# Shaping a minibinder for an RNA phosphodiesterase

The target is an RNA 2',3'-cyclic phosphodiesterase from unclassified Betaproteobacteria. Its site spans several strands and neighboring loops, mixing aromatic, polar and charged side chains.

Target sequence: MDHGRVVRLFFALWPPAKTAHALARWTHEVAHGTGGTPTANDSIHLTLAFLGEADAAKAYNAAQRVQGARHTLPIDHAEYWKHNKIVWVGPQTMPAPLAALVNQLHGSLREHGFVLEDRAFAAHITLLRKAKPPKSLLPLPRVEWPVNEMLLMRSRTSPKGSTYEPLERFPLQA

Starting 77-residue helical minibinder: MSRRLTREERRRLIDEFEDRMVAIFDRAERKHPGDKLLMAAIVQRFIRFDRDLARARTSEEFDRLFAKLDALEREYQ

Computed backbone of the complex, before any changes:
């Protein structure tokens, strides 16, 4: 077994700077009341598939056959979860192009030998951790996330947190 | 011949389930400090559980949900 070839990998959508800034601004306003640790602007993302320790070449090959469509992802639902003390956001209704992308991606990953959790995908973006319960959440402004590519990402973890490195970009079709 | 739970029975099971979810999350965080990707994967499963809890009405449905929760706990222990 070659540990030098196994990395922690995931597929994700990364927001454009305008989208990340809008979400981060809202999060910092929420944090004034709740405390907690906001997700860093450059770490805001939506995970499509968690692969764990995995072979990057194998993951790349699985994703090459995925044909997803460009679309706009509305971020229009926000929720505080007391279970984990997090604030997360996502689409109120899953866009059909996103659902199709995830279904294709998960199918191809399984065909290439990846073991994935069940097919219950839930689009969520964690924006704030270790937050106290708010009396009510500040209304989320309308935020639109133009989705033009999927990324294969590497995560490196220490007790102080995670850092992320893009390994490959997969443009979506117009 | 449904074996539907009373409102009080259902509330107790939901409270128990939610307490278990908190415990699983806290344990995973202690075992894997700073691993935000792993914790996000757990949250994704919790979102699904939350939907299933809202729909569940019978003891058999809750038994199945608790079995899935047990499996999740083993996966991330």
């Amino acid at each position: 077994m070659d540990h030098g070839r196994v990395v922690r990998l995931f597929f994700a959508l990364w927001p454009p700077a305008k989208t990340a800034h809008a979400l981060a601004r809202w999060t910092h306003e929420v944090a004034h009341g709740t405390g907690g640790t906001p997700t860093a602007n450059d770490s805001i993302h939506l995970t499509l598939a968690f692969l764990g320790e995995a072979d990057a070449a194998k993951a790349y090959n699985a994703a090459q056959r995925v044909q997803g469509a460009r679309h706009t992802l509305p971020i229009d639902h926000a929720e505080y979860w007391k279970h984990n003390k997090i604030v997360w956001v996502g689409p109120q209704t899953m866009p059909a192009p996103l659902a199709a992308l995830v279904n294709q991606l998960h199918g191809s990953l399984r065909e290439h030998g990846f073991v994935l959790e069940d097919r219950a995908f839930a689009a969520h973006i964690t924006l704030l951790r270790k937050a106290k319960p708010p009396k009510s959440l500040l209304p989320l402004p309308r935020v639109e996330w133009p989705v033009n590519e999927m990324l294969l990402m590497r995560s490196r973890t220490s007790p102080k947190g995670s850092t992320y490195e893009p390994l490959e970009r997969f443009p979506l079709q117009a | 011949m449904s074996r539907r739970l009373t409102r009080e029975e259902r509330r107790r099971l939901i409270d128990e389930f939610e307490d278990r979810m908190v415990a699983i999350f806290d344990r995973a965080e202690r075992k894997h400090p700073g691993d935000k990707l792993l914790m996000a994967a757990i949250v994704q499963r919790f979102i699904r559980f939350d939907r299933d809890l809202a729909r569940a009405r019978t003891s058999e449905e809750f038994d199945r949900l608790f079995a899935k929760l047990d499996a999740l706990e083993r996966e991330y222990q």

All structures and binding effects here are predicted by computation, not measured in a laboratory. Each round makes substitutions in the template, the best binder so far.

## 1. What does G34S+A40L+V43Q+I47L do?

It brings a large predicted loss. In the template, loop residue G34 hydrogen-bonds through its backbone to target S162, while A40, V43 and I47 on helix 2 gather near target H124. Leucine may crowd that spot, or serine may strain the loop, but the variant cannot be placed reliably, leaving the cause open.

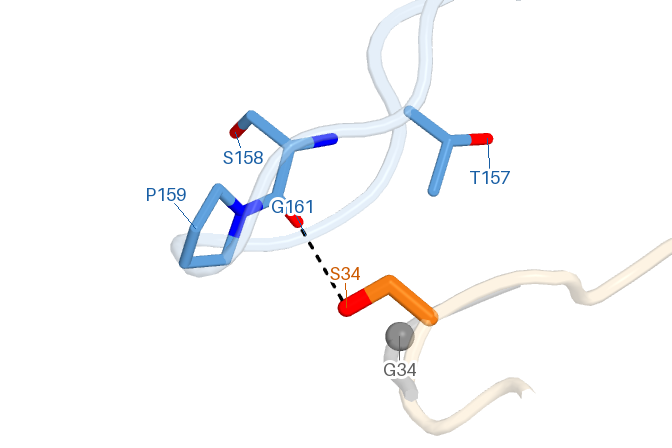
G34S near target T157, S158, P159 and G161, with the old side chain gray, the new orange and target residues blue. Each close-up shows one of several predicted models, with close polar atoms joined by dashes; the description keeps to bonds found in a majority of the models.

## 2. How does R48S fare?

The result is a predicted loss, so the starting template stays. On helix 2, arginine rests against target A120, whereas serine only grazes A120 and A122. Reduced packing may outweigh a new hydrogen bond between binder Q44 and target H124.

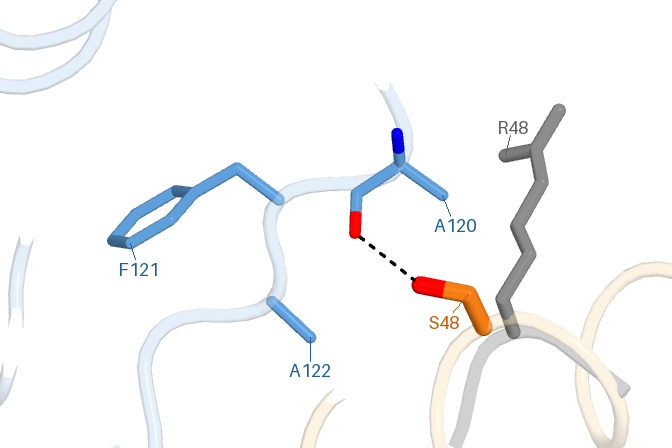
R48S beside target A120, F121 and A122.

## 3. What comes of L37Y+V43E+I47F?

A predicted gain makes this the new template. At the start of helix 2, leucine touches target F10 and F50. Tyrosine keeps both, adds R8, L9, G52 and S155, and hydrogen-bonds to the target backbone at L9, L51 and G52.

Binder E43 trades valine's contact with target H124 for a hydrogen bond to T126 and a salt bridge with R129. Binder F47 keeps isoleucine's largely aromatic target partners: W81, W88, A122 and H124. All three look chemically well matched, though none can be credited separately.

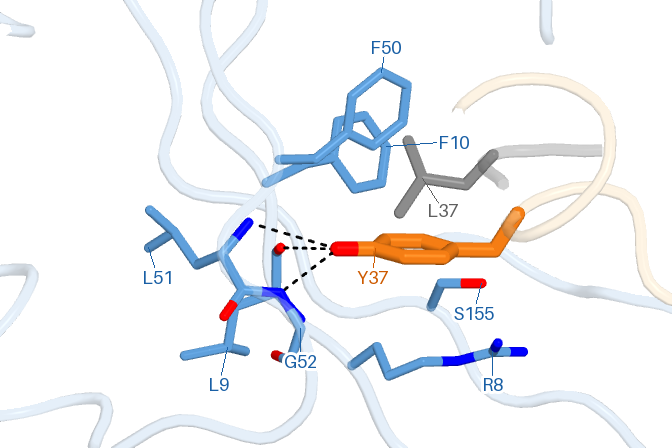
L37Y among target R8, L9, F10, F50, L51, G52 and S155.

## 4. Where does E29Y+D35N+F49W lead?

It leads to a large predicted loss, with no dependable bound arrangement. The template has salt bridges from E29 on helix 1 to target K130 and from loop residue D35 to target R8. Removing both charges is a plausible cause, although bulkier tryptophan at position 49, previously without steady target contact, could also disturb the binder.

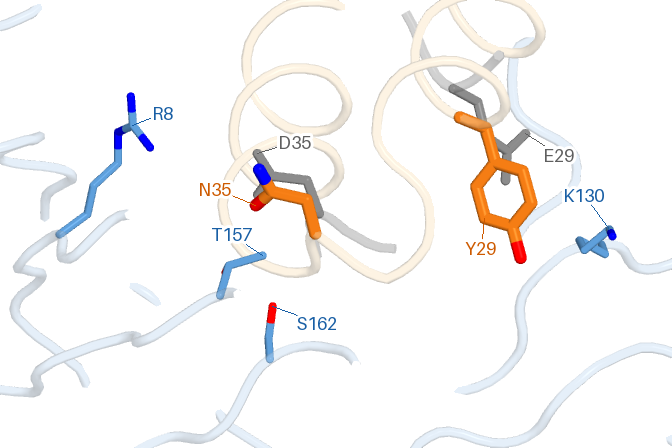
D35N and E29Y with target R8, K130, T157 and S162.

## 5. What happens with E29I+Y37W+A41G+R48N?

The predicted loss is large, and the binder's placement is uncertain. Tryptophan lacks the hydroxyl of binder Y37, and glycine can weaken a helix. The template's contacts from E29, A41 and R48 to target K130, F50 and E117, respectively, are also at risk, so no single cause stands out.

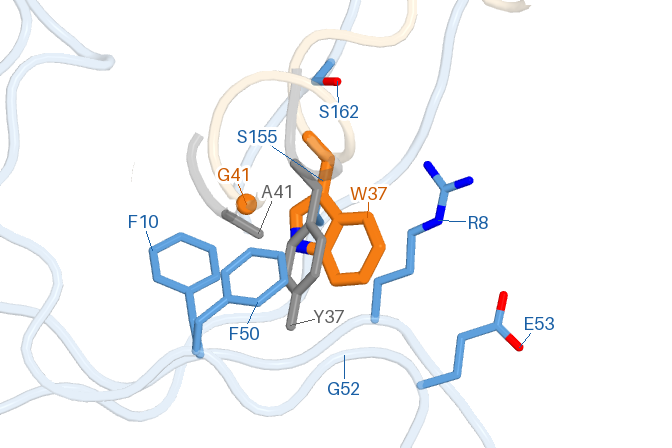
Y37W and A41G near target R8, F10, F50 and G52.

## 6. What is the effect of D35Y?

This substitution alone gives a large predicted loss. Tyrosine still touches target T157 and reaches V6, but the salt bridge with target R8 becomes a hydrogen bond. Binder Y37 also loses contact with target L9. Negative charge or compact size appears more valuable in this loop than extra packing.

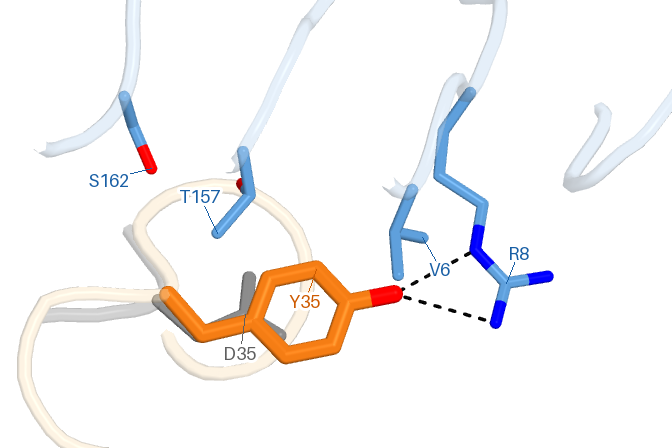
D35Y beside target V6, R8, T157 and S162.

## 7. How does D26N compare?

The prediction is essentially unchanged, and the round 3 template stays. On helix 1, aspartate only brushes target K85, and asparagine makes no lasting contact. Binder R48 also leaves target E117. The charge at position 26 seems too peripheral to matter much.

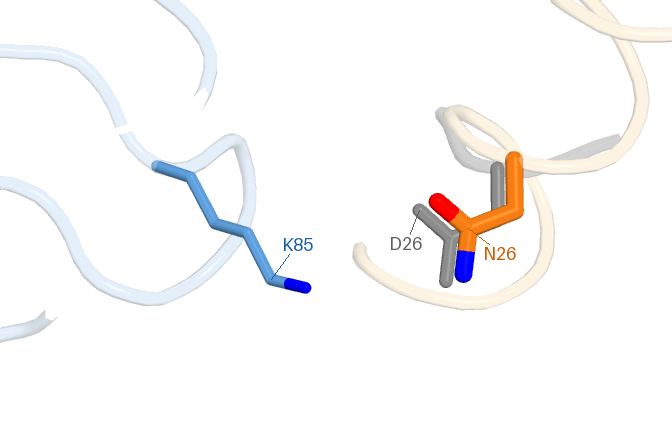
D26N near target K85.

## 8. What does K36N+A41Q+Q44S+R48S do?

These helix 2 substitutions yield a predicted gain, and all are carried forward. Binder N36 preserves the backbone hydrogen bond and packing with target S162, while Q41 meets target F50 as alanine does. Binder S44 gives up glutamine's hydrogen bond to target H124 and most of its packing, and position 48 switches from target E117 to R119.

The contacts do not readily explain the gain. Removing two positive charges may suit a site rich in basic residues, but R48S alone loses in round 2, so its effect probably depends on its neighbors.

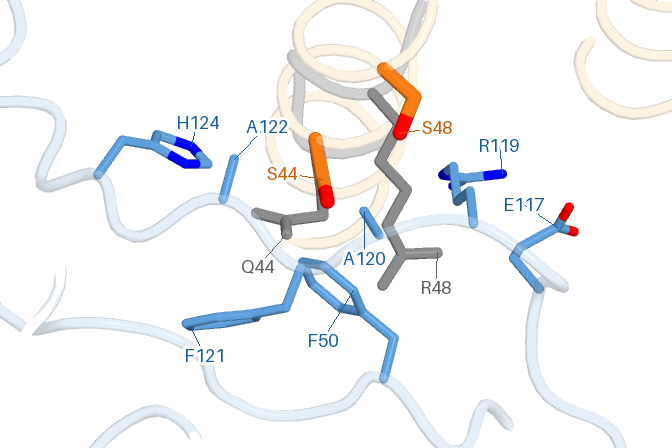
Q44S and R48S with target F50, E117, R119 and H124.

## 9. How does M21Q fare?

Predicted binding holds level, so methionine stays. Both side chains lie against target H83 from helix 1, suggesting that this contact tolerates polarity. A new salt bridge between binder E18 and target K82 brings no evident net benefit.

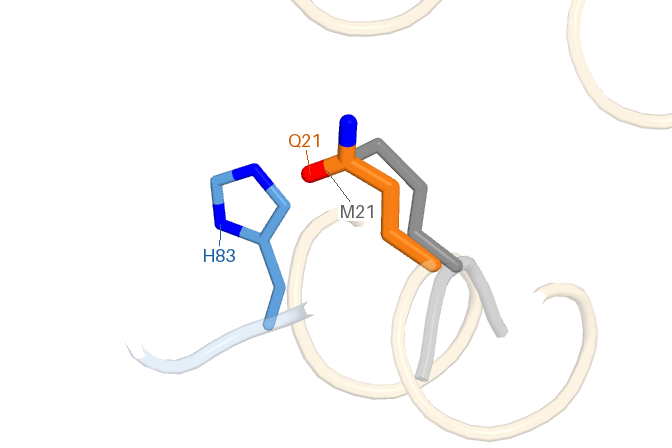
M21Q beside target H83.

## 10. What comes of E29D+Q41M+E43A+R51Q?

The combination is set aside after a predicted loss. Binder D29 still pairs with target K130, and M41 still meets target F50. Alanine at 43, however, forfeits glutamate's links to target I86, T126 and R129, while Q51 loses arginine's packing and hydrogen bond to the backbone of target A120. Those last two substitutions are the likelier causes.

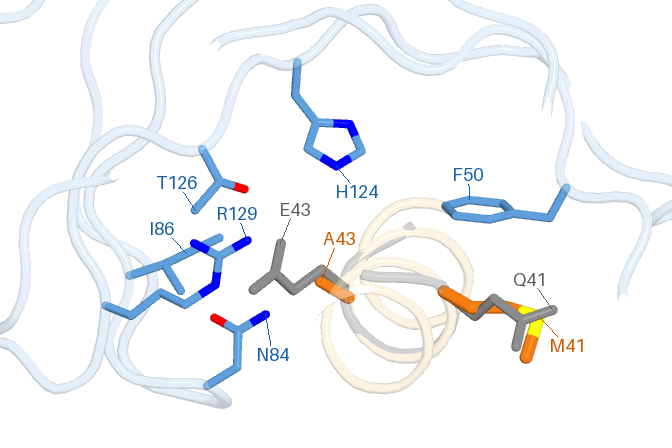
E43A and Q41M among target F50, N84, I86, T126 and R129.

## 11. What happens with E18G+A23V+D50N?

Neither a predicted gain nor a loss emerges, and the template stands. On helix 1, position 18 goes from skimming target K82 to skimming H83, and position 23 has no steady partner either way. Binder N50 leans on target W81 just as aspartate does, so that contact seems not to need a charge.

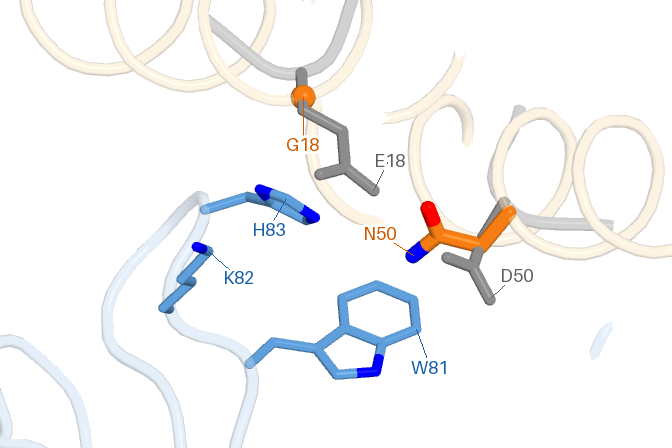
D50N and E18G near target W81, K82 and H83.

## 12. Where does M21Q+R30A+S59D lead?

The prediction stays about the same, and none is adopted. Glutamine again maintains methionine's contact with target H83. Binder positions 30 on helix 1 and 59 on helix 3 have no stable target contact before or after, which may explain their tolerance.

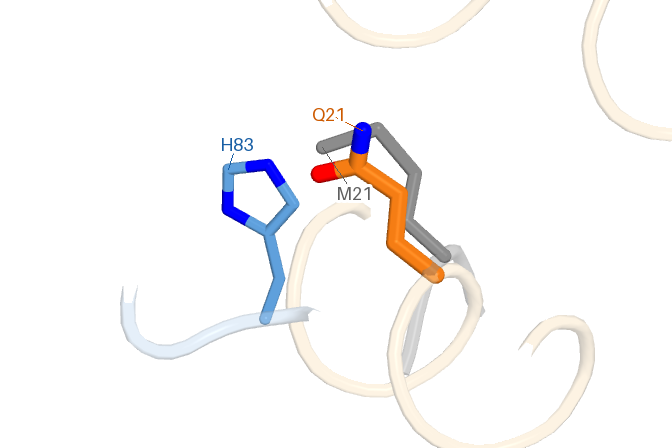
M21Q with target H83.

## 13. How does V22Q+E43D+R51N compare?

There is no clear predicted change, so the template is retained. Binder Q22 keeps valine's contact with target H83. The shorter D43 loses target I86 and T126 but holds the R129 salt bridge and hydrogen-bonds to N84. Binder N51 lets go of target A120. Read alongside round 10, this suggests that the acid at 43 matters more than the arginine at 51.

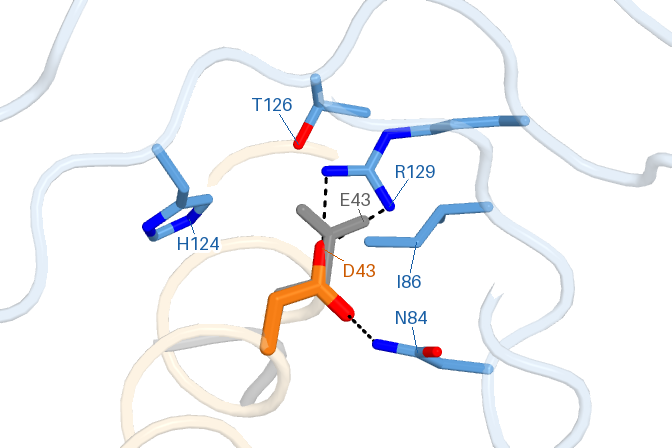
E43D among target N84, I86, H124, T126 and R129.

## 14. What is the effect of Y37L+E43V+F47I?

Reversing round 3 produces a predicted loss. Binder L37 lacks tyrosine's hydrogen bonds to the target backbone, and V43 cannot pair with target T126 or R129. Binder I47 keeps the same partners as phenylalanine, which points toward positions 37 and 43, although the three again change together.

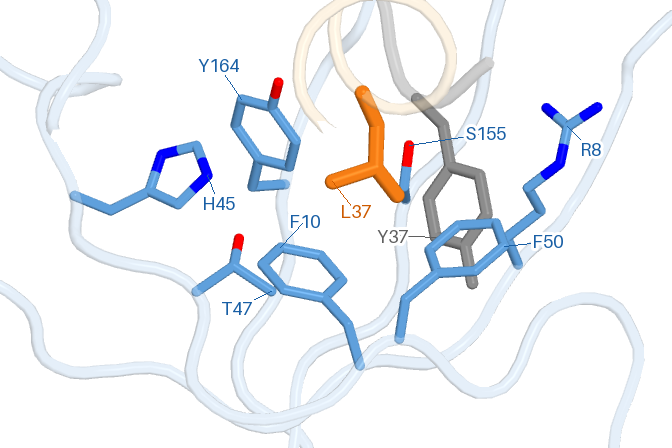
Y37L near target R8, F10, F50 and S155.

## 15. What does V22A do?

It delivers a predicted gain and joins the template. Alanine on helix 1 touches target H83 just as valine does, so the contacts offer no explanation. Alanine's stronger preference for helices may contribute.

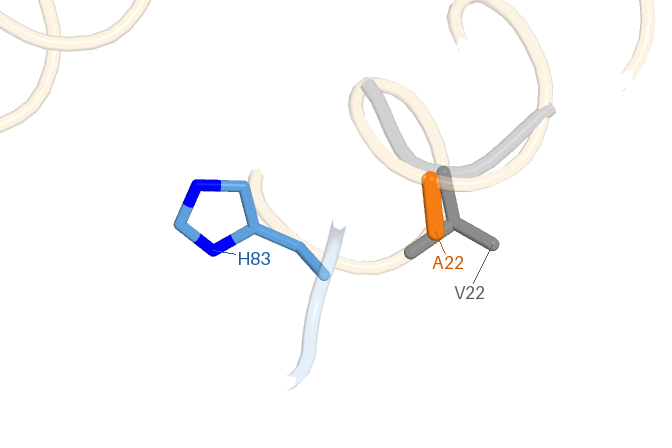
V22A beside target H83.

## What this target wants from a binder

The best design carries V22A+K36N+L37Y+A41Q+V43E+Q44S+I47F+R48S, a large predicted gain over the start, and its interface is modelled with confidence.

Final sequence: MSRRLTREERRRLIDEFEDRMAAIFDRAERKHPGDNYLMAQIESRFFSFDRDLARARTSEEFDRLFAKLDALEREYQ

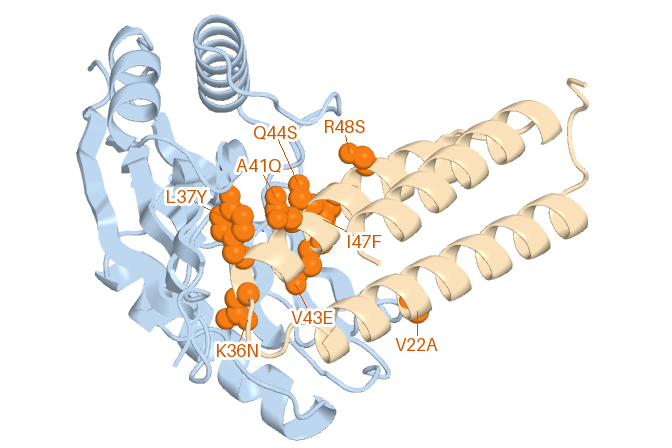
The final complex, with the target pale blue, the binder pale orange and side chains that differ from the start as orange spheres.

The predictions favor an interface carried by helix 2 and the loop before it. Binder D35, paired with target R8, has the strongest support from a single substitution. Three other features are supported as a group: tyrosine at 37 bonding to the target backbone, an acid at 43 facing target R129, and phenylalanine at 47 against target W81, W88 and H124.

On helix 1, the predictions favor alanine at 22 beside target H83, and either acid at 29 can reach target K130. Serines at 44 and 48 are favored in company with N36 and Q41, while binder positions 21, 26 and 50 tolerate the neutral polar residues tried.

The changes to avoid, on these predictions, are those that remove the acids at 35 and 43 or replace the tyrosine at 37.